Mutating a nanobody against ribosomal protein uL18

The target was bacterial large ribosomal subunit protein uL18: MSKVSRRESTQKRHARIRRRVSGTSERPRLAVFRSNQHIYVQLIDDVAQHTIASASTVDPEVKDKIESGANCAAASEVGKLIAQRAKAKGIEQVVFDRGGNLYHGRVQTLADAAREAGLNF

The starting nanobody, numbered sequentially along its chain, was: DVQLVESGGGLVNPGGSLRLSCAASGRTSSIALNGWFRQAPGKEREFVVAILRDGSTLDAVSLEGRFTISRDNAKNTVYLQINSLRPEDTAVYYCASLKSFGFDTFIFVSSYDYWGQGTLVTVSS

Here is the predicted structure of the unmutated complex.
């Protein structure tokens, strides 16, 4: 890929900063929430104002597979589970709500697992 | 009935920090969760962070851990510590409370029973 012009790069950055993240029933918002002991994820329809599907480290399907709700292994299991639950509702396309920064740590692991399990974002 | 009053808003430089307070009065023993929302100009009010009765917290990962909630039960006051402030954090910050916690509902404005009037935080550009 050739070098991007300064003007085009600046416009991309400004557009990304001003763009809000909003989910629909066909392409819901994948939002991640965390606590000291757990990680939670929701697929949100912002138009209808409700959660289509959710997953977390307190789910029985995850809780029995992990020793801690706060590490990357737990995040991977939650990512797999939300993708499975999304597919069961016919959803493959999502908008990841990461803010303006790159993934890292548990959030990156969750996102990678969700993608490997079939979610597109 | 519960009354919530926010304070601590103001003008800050990028990279700075600010501590918001939410003083509660009335029948506060009925509250299951205290939360903070914010509304940037022209945007919808959005969930920031919450603390449950048992002291556990919930924060949105998209905010990168820059928002920390704490509670002083003796003063019936909830705090929001905002660090590494950025221009996009400019908003009116609202504290809110709900009586019955639901994992699928805590992010929605319509789920909250009590609201403060808000305190403005402006981060200079």
């Amino acid at each position: 890929m050739s070098k991007v012009s300064r003007r085009e790069s600046t416009q991309k950055r400004h557009a990304r900063i001003r763009r809000r993240v909003s989910g629909t029933s066909e392409r819901p918002r994948l939002a991640v929430f965390r606590s000291n002991q757990h990680i939670y994820v929701q697929l949100i329809d912002d138009v209808a104002q409700h959660t289509i599907a959710s997953a977390s480290t307190v789910d029985p399907e995850v809780k029995d597979k992990i020793e801690s709700g706060a590490n990357c292994a737990a995040a991977s299991e939650v990512g797999k589970l939300i993708a499975q639950r999304a597919k069961a509702k016919g959803i493959e396309q999502v908008v990841f709500d990461r803010g303006g920064n790159l993934y890292h740590g548990r959030v990156q692991t969750l996102a990678d697992a969700a993608r490997e399990a079939g979610l597109n974002f | 009935d519960v009354q919530l009053v926010e304070s601590g808003g103001g003008l800050v430089n990028p990279g700075g920090s600010l501590r918001l307070s939410c003083a509660a009065s009335g029948r506060t023993s009925s509250i299951a969760l205290n939360g903070w929302f914010r509304q940037a100009p022209g945007k919808e009010r959005e969930f920031v962070v919450a603390i449950l009765r048992d002291g556990s917290t919930l924060d949105a990962v998209s905010l990168e851990g820059r928002f920390t909630i704490s509670r002083d039960n003796a003063k019936n006051t909830v705090y929001l510590q905002i660090n590494s402030l950025r221009p996009e954090d400019t908003a009116v910050y609202y504290c809110a409370s709900l009586k019955s916690f639901g994992f699928d509902t805590f992010i929605f404005v319509s789920s909250y029973d009590y609201w403060g009037q808000g305190t403005l935080v402006t981060v200079s550009s």

All structures and binding outcomes here are computational predictions, and none was measured.

The first candidate carried F106L and I107Y in the binder's CDR3, and computed binding went down. Neither it nor the starting design could be placed reliably on the target, so contacts offered no explanation. The starting design remained the reference.

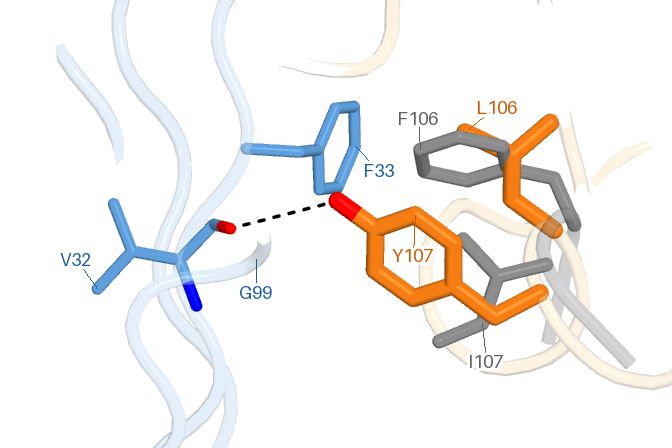
F106L and I107Y near target V32, F33 and G99, with old side chains gray, new ones orange and target residues blue. Only one of the repeated predictions is pictured each time, with dashes for its possible hydrogen bonds; the description keeps to bonds found in a majority of the models.

With L58I in CDR2 and F103P in CDR3, the nanobody was expected to be a stronger binder. A credible complex emerged: I58 and P103 both rested against target Y40, while P103 also met target V58 and formed a backbone hydrogen bond to target Q42. Proline may have stiffened the loop in a useful shape, although neither mutation was tested alone. This became the reference.

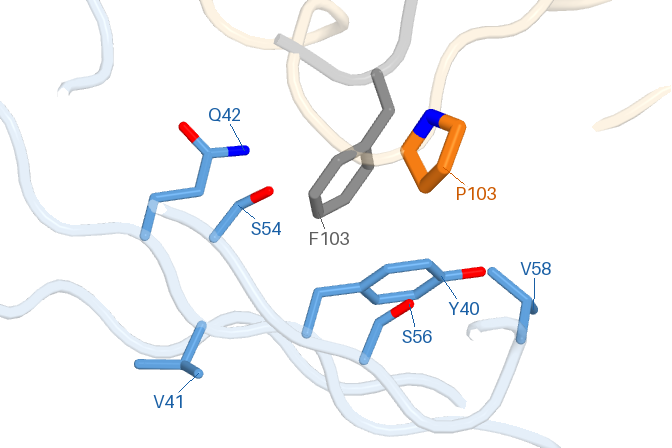
F103P with target Y40, Q42 and V58.

I58L with G102R was predicted to be harmless but brought no gain, so the reference stayed. Leucine lay against target Y40 as isoleucine had, and CDR3 position 102 made no lasting contact as glycine or arginine. This tolerance suggested that proline had mattered more in the preceding pair.

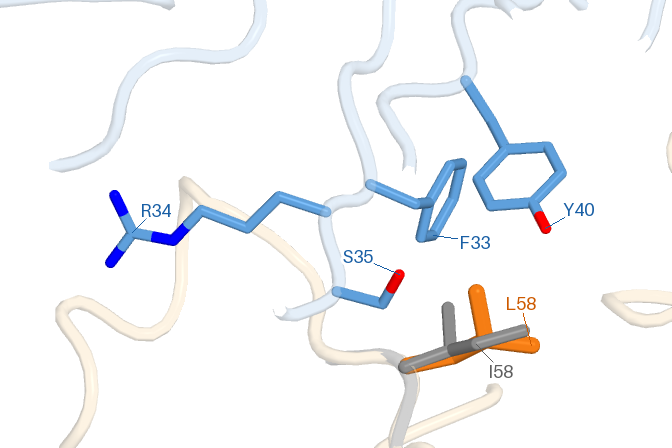
I58L with target F33, R34 and Y40.

Combining F106L and F108Y in CDR3 lowered computed binding. In the reference, F106 sat against the aromatic rings of target F33 and Y40, and F108 against target Q49, H50 and T51. The candidate's placement became uncertain, perhaps through losing one ring or adding a hydroxyl to the other, and it was dropped.

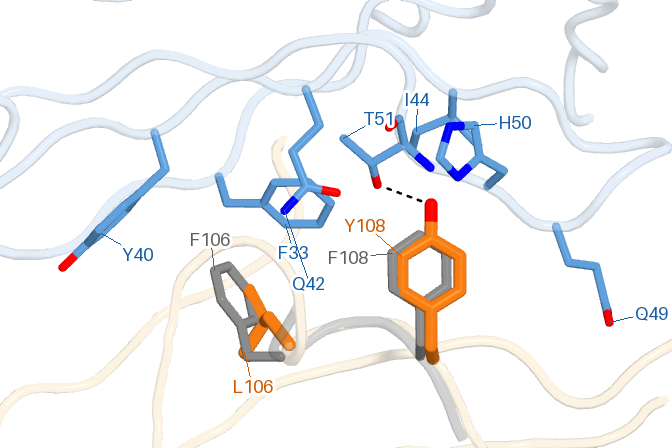
F106L and F108Y with target F33, Y40 and Q49 to T51.

The set I58M, P103F and D104A was predicted to be harmful and was also discarded. It altered both new contacts with target Y40 and removed a CDR3 aspartate that grazed target Q42, T51 and S54. No dependable complex remained, as in the earlier designs with F103, again hinting that phenylalanine suited this spot poorly.

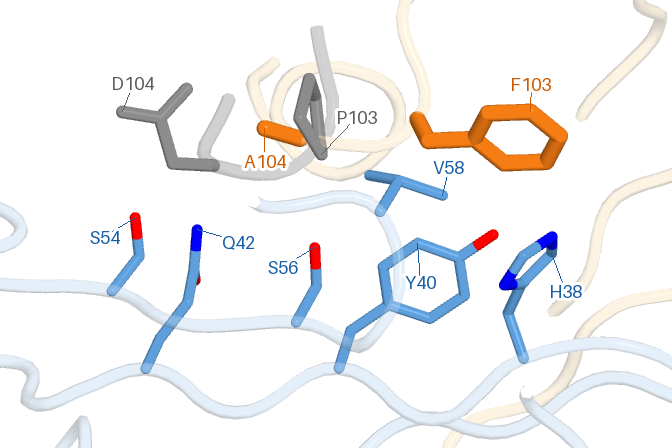
P103F and D104A with target Y40, Q42, S54 and V58.

Next came F101L, I107N and F108R, all in CDR3, giving what was expected to be a weaker binder. F101 had leaned on target Y40, and I107 on target F33, Q42 and I44. Polar side chains at 107 and 108 probably covered the target's nonpolar groups poorly. The binding mode became unclear, and the reference was kept.

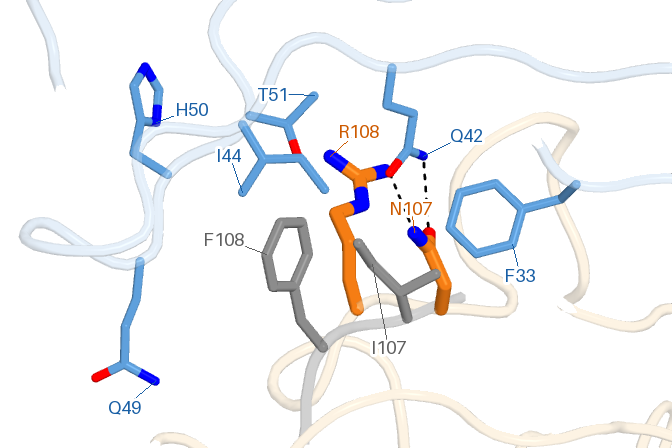
I107N and F108R with target F33, Q42, I44 and H50.

D104T and F106Q sent computed binding sharply down and were not retained. The model no longer settled on a convincing arrangement. Since D104 had made only glancing contacts, the likelier cause was putting a polar amide where F106 had met target F33 and Y40.

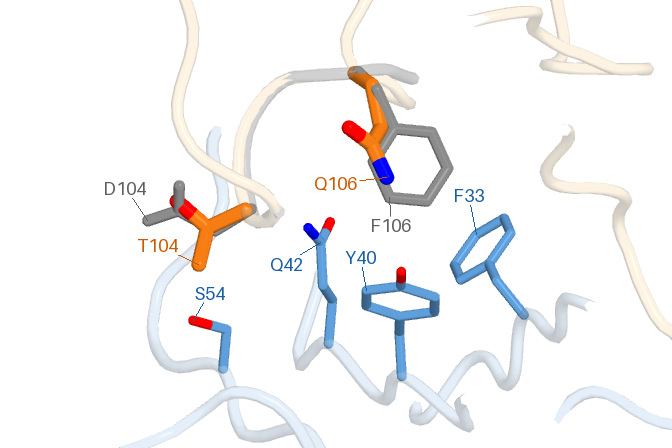
D104T and F106Q with target F33, Y40, Q42 and S54.

The pair I107P and F108L was predicted to be advantageous. P107 preserved contact with target F33 and Q42 but gave up target I44, and L108 only brushed target Q42 and T51. Elsewhere, the binder's framework V61 reached target F33, and the backbone of its D104 gained a hydrogen bond to target Q42. Smaller side chains and another proline may have let the whole nanobody seat better. Both mutations entered the reference.

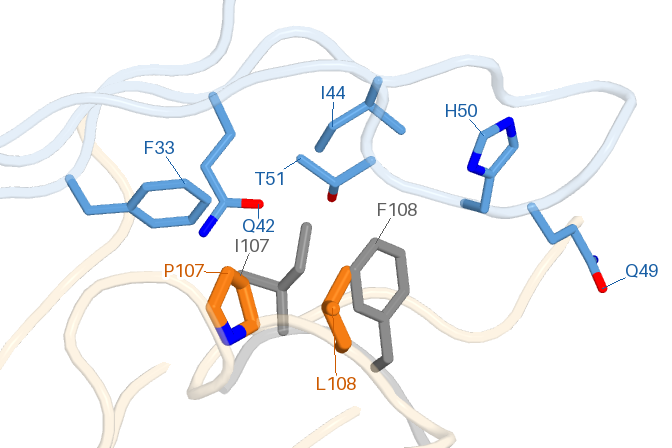
I107P and F108L with target F33, Q42, I44 and T51.

P103S with D104E was predicted to be tolerated, with no clear change. Serine still touched target Y40 and its backbone bonded to target Q42, but contact with target V58 disappeared, as did that between binder F101 and target Y40. In return, the E104 backbone added a hydrogen bond to target T51, and binder S110 added one to the backbone of target Q49. Proline was thus not essential at 103, though the reference retained it.

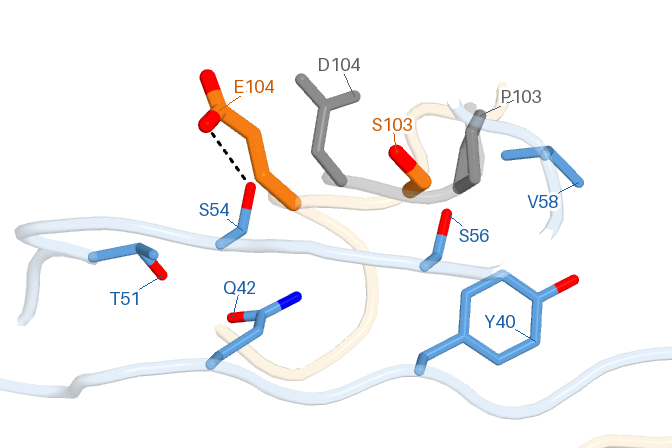
P103S and D104E with target Y40, Q42, T51 and V58.

The candidate bearing T57V, F101Y and P107E was expected to be a much weaker binder and was set aside. T57 in CDR2 had only skimmed target R34, S35 and N36, and F101 had touched target Y40. Replacing the proline beside target F33 with a charged, flexible glutamate was a plausible culprit, but without a trustworthy complex this remained a guess.

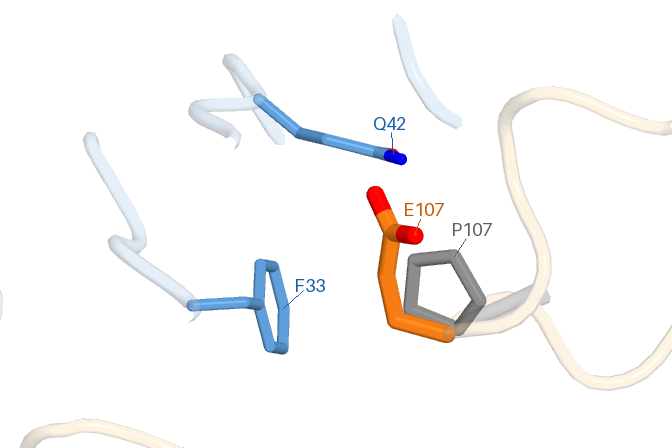
P107E overlaid on the reference complex, with target F33 and Q42.

Computed binding went up with L33M and N34T in CDR1 and L98A in CDR3. None of these positions touched the target consistently, before or after, so any effect was presumably indirect. Binder D59 in CDR2 gained close contact with target R34, and the framework's E44 no longer sat near the similarly charged target D46. All three mutations were carried forward.

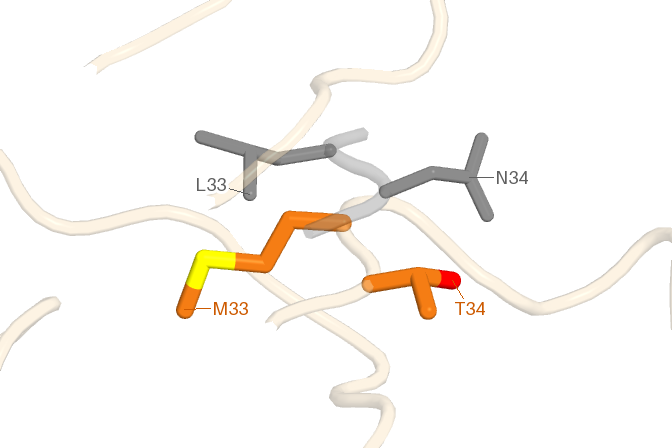
L33M and N34T, with no target residue near enough to draw.

F106G and L108D were predicted to be severely damaging. Glycine removed the ring lying against target F33 and Y40, while aspartate put a charge where leucine had met target T51. Losing both hydrophobic side chains probably explained why no stable placement was found. The reference was unchanged.

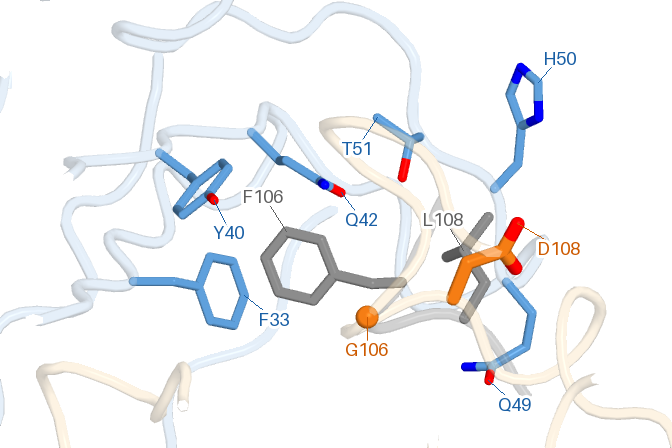
F106G and L108D overlaid on the reference complex, with target F33, Y40 and T51.

Three CDR3 mutations, S100T, G102N and L108I, were together predicted to be helpful. Positions 100 and 102 still had no persistent target partner. Where leucine had touched target T51, isoleucine nestled against target I44, Q49 and H50, suggesting that its branched shape fitted this patch better. Although binder D59 lost some close packing against target R34, this candidate became the reference.

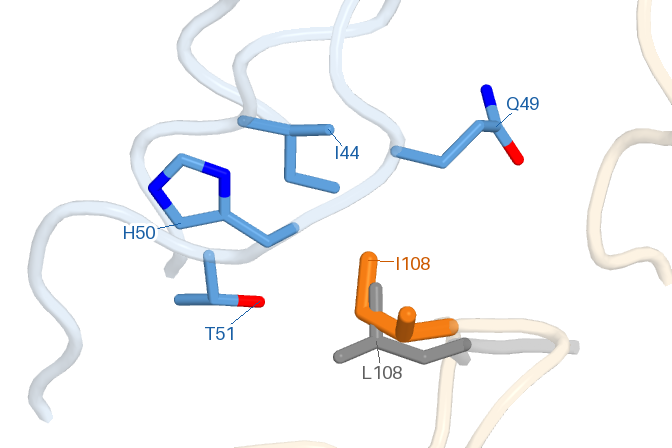
L108I with target I44, Q49, H50 and T51.

With I58M, D59Y and I108N, computed binding fell steeply, and the reference stood. M58 still reached target Y40. Y59 kept the backbone hydrogen bond to target R34 but lost the aspartate's salt bridge. N108 touched target H50 and hydrogen bonded to target T51, yet gave up target I44 and Q49. Binder E64 also lost its hydrogen bond to the backbone of target G100. One new polar contact apparently could not repay these losses.

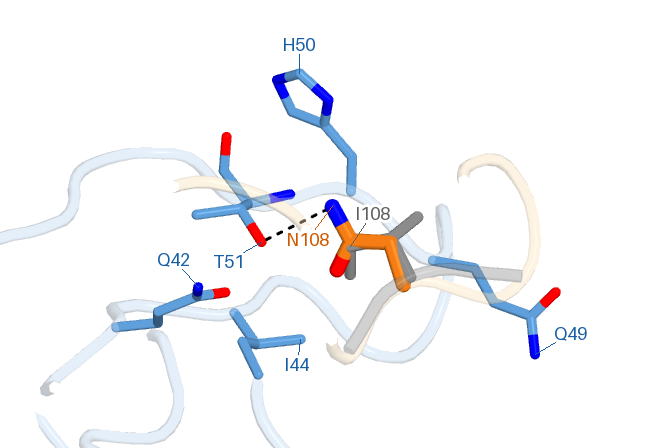
I108N with target I44, Q49, H50 and T51.

D59G, D104E and F106H gave what was expected to be a far weaker binder, and were rejected. D59 had paired with target R34, D104 had hydrogen bonded to target Q42 and S54, and F106 had covered target F33 and Y40. The complex became too uncertain to read. Because E104 had been tolerated in another combination, suspicion fell on the missing salt bridge and the more polar histidine ring.

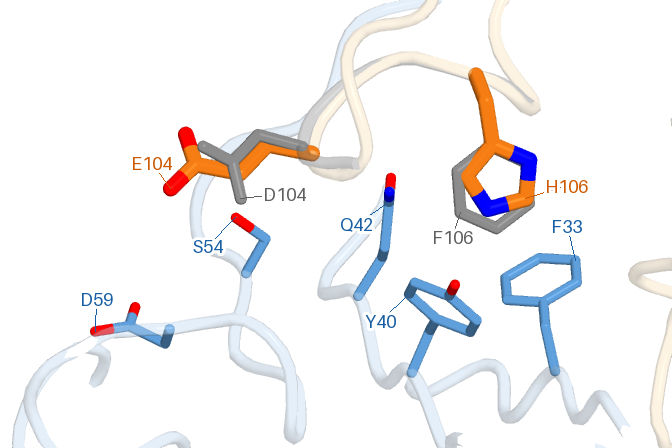
D104E and F106H overlaid on the reference complex, with target F33, Y40, Q42 and S54.

The combination I58F, F106E and I108F was predicted to be very harmful and went no further. It enlarged the side chains facing target Y40 and I44 and placed a charge against target F33 and Y40, leaving no reliable binding mode. Earlier references had carried F108, so the glutamate seemed a likelier cause than that ring.

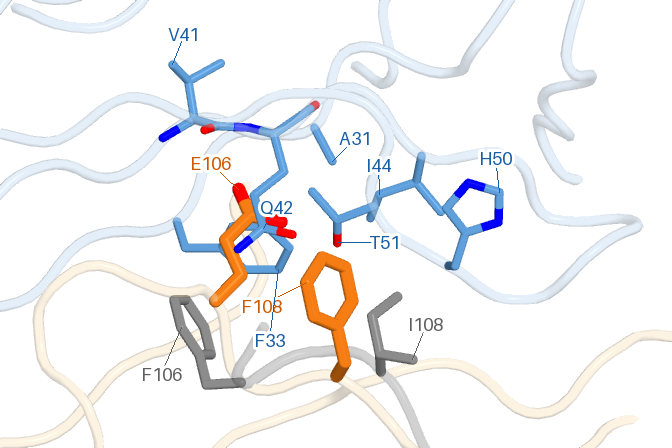
F106E and I108F overlaid on the reference complex, with target F33, Q42, I44 and H50.

T57D with F106L reduced computed binding greatly, leaving the reference in place. D57 grazed the same target loop as threonine, and L106 still met target F33 and Y40, while the backbone hydrogen bond from binder D104 shifted from target Q42 to T51. These small changes did not explain so large a drop. Leucine may have matched the two rings less well, but the aspartate could also have contributed.

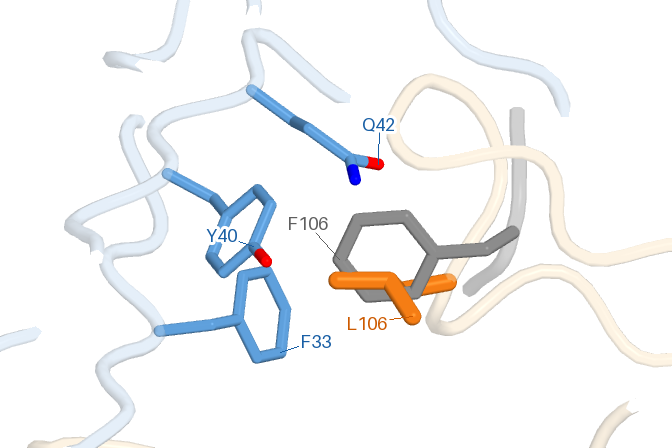
F106L with target F33, Y40 and Q42.

The best design overall carried L33M, N34T, L58I, L98A, S100T, G102N, F103P, I107P and F108I. It had a confidently modelled interface and was expected to be a much stronger binder than the starting nanobody: DVQLVESGGGLVNPGGSLRLSCAASGRTSSIAMTGWFRQAPGKEREFVVAILRDGSTIDAVSLEGRFTISRDNAKNTVYLQINSLRPEDTAVYYCASAKTFNPDTFPIVSSYDYWGQGTLVTVSS

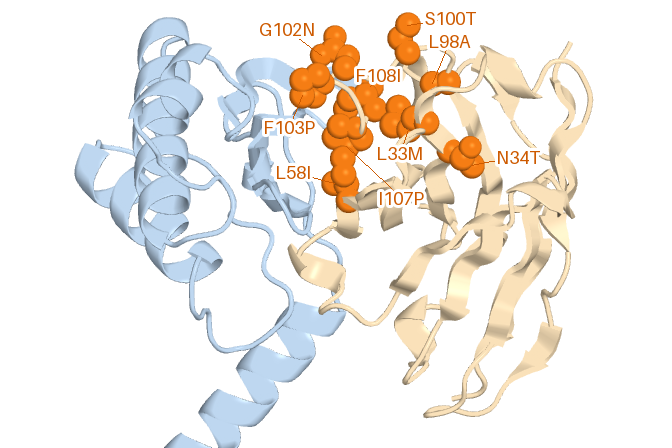
The final complex, with the target pale blue, the binder pale orange and mutated side chains as orange spheres.

The predictions favored hydrophobic cover for target F33 and Y40. Binder F106 spanned both, with I58, F101 and P103 around target Y40, and P107 and the framework's F47, A60 and V61 around target F33. Isoleucine was the preferred residue at binder position 108, facing target I44, Q49 and H50. Polar contacts completed the site: binder D59 formed a salt bridge with target R34, the backbones of binder D59 and V61 paired with target R34 and V32, and those of binder 103 and 104 bonded to target Q42. Serine with glutamate was an acceptable alternative at that last pair.

The predictions disfavored every candidate that replaced binder F106 or D59, or put a polar or charged side chain at 107 or 108. Those mutations always came with others, so their individual costs remained uncertain.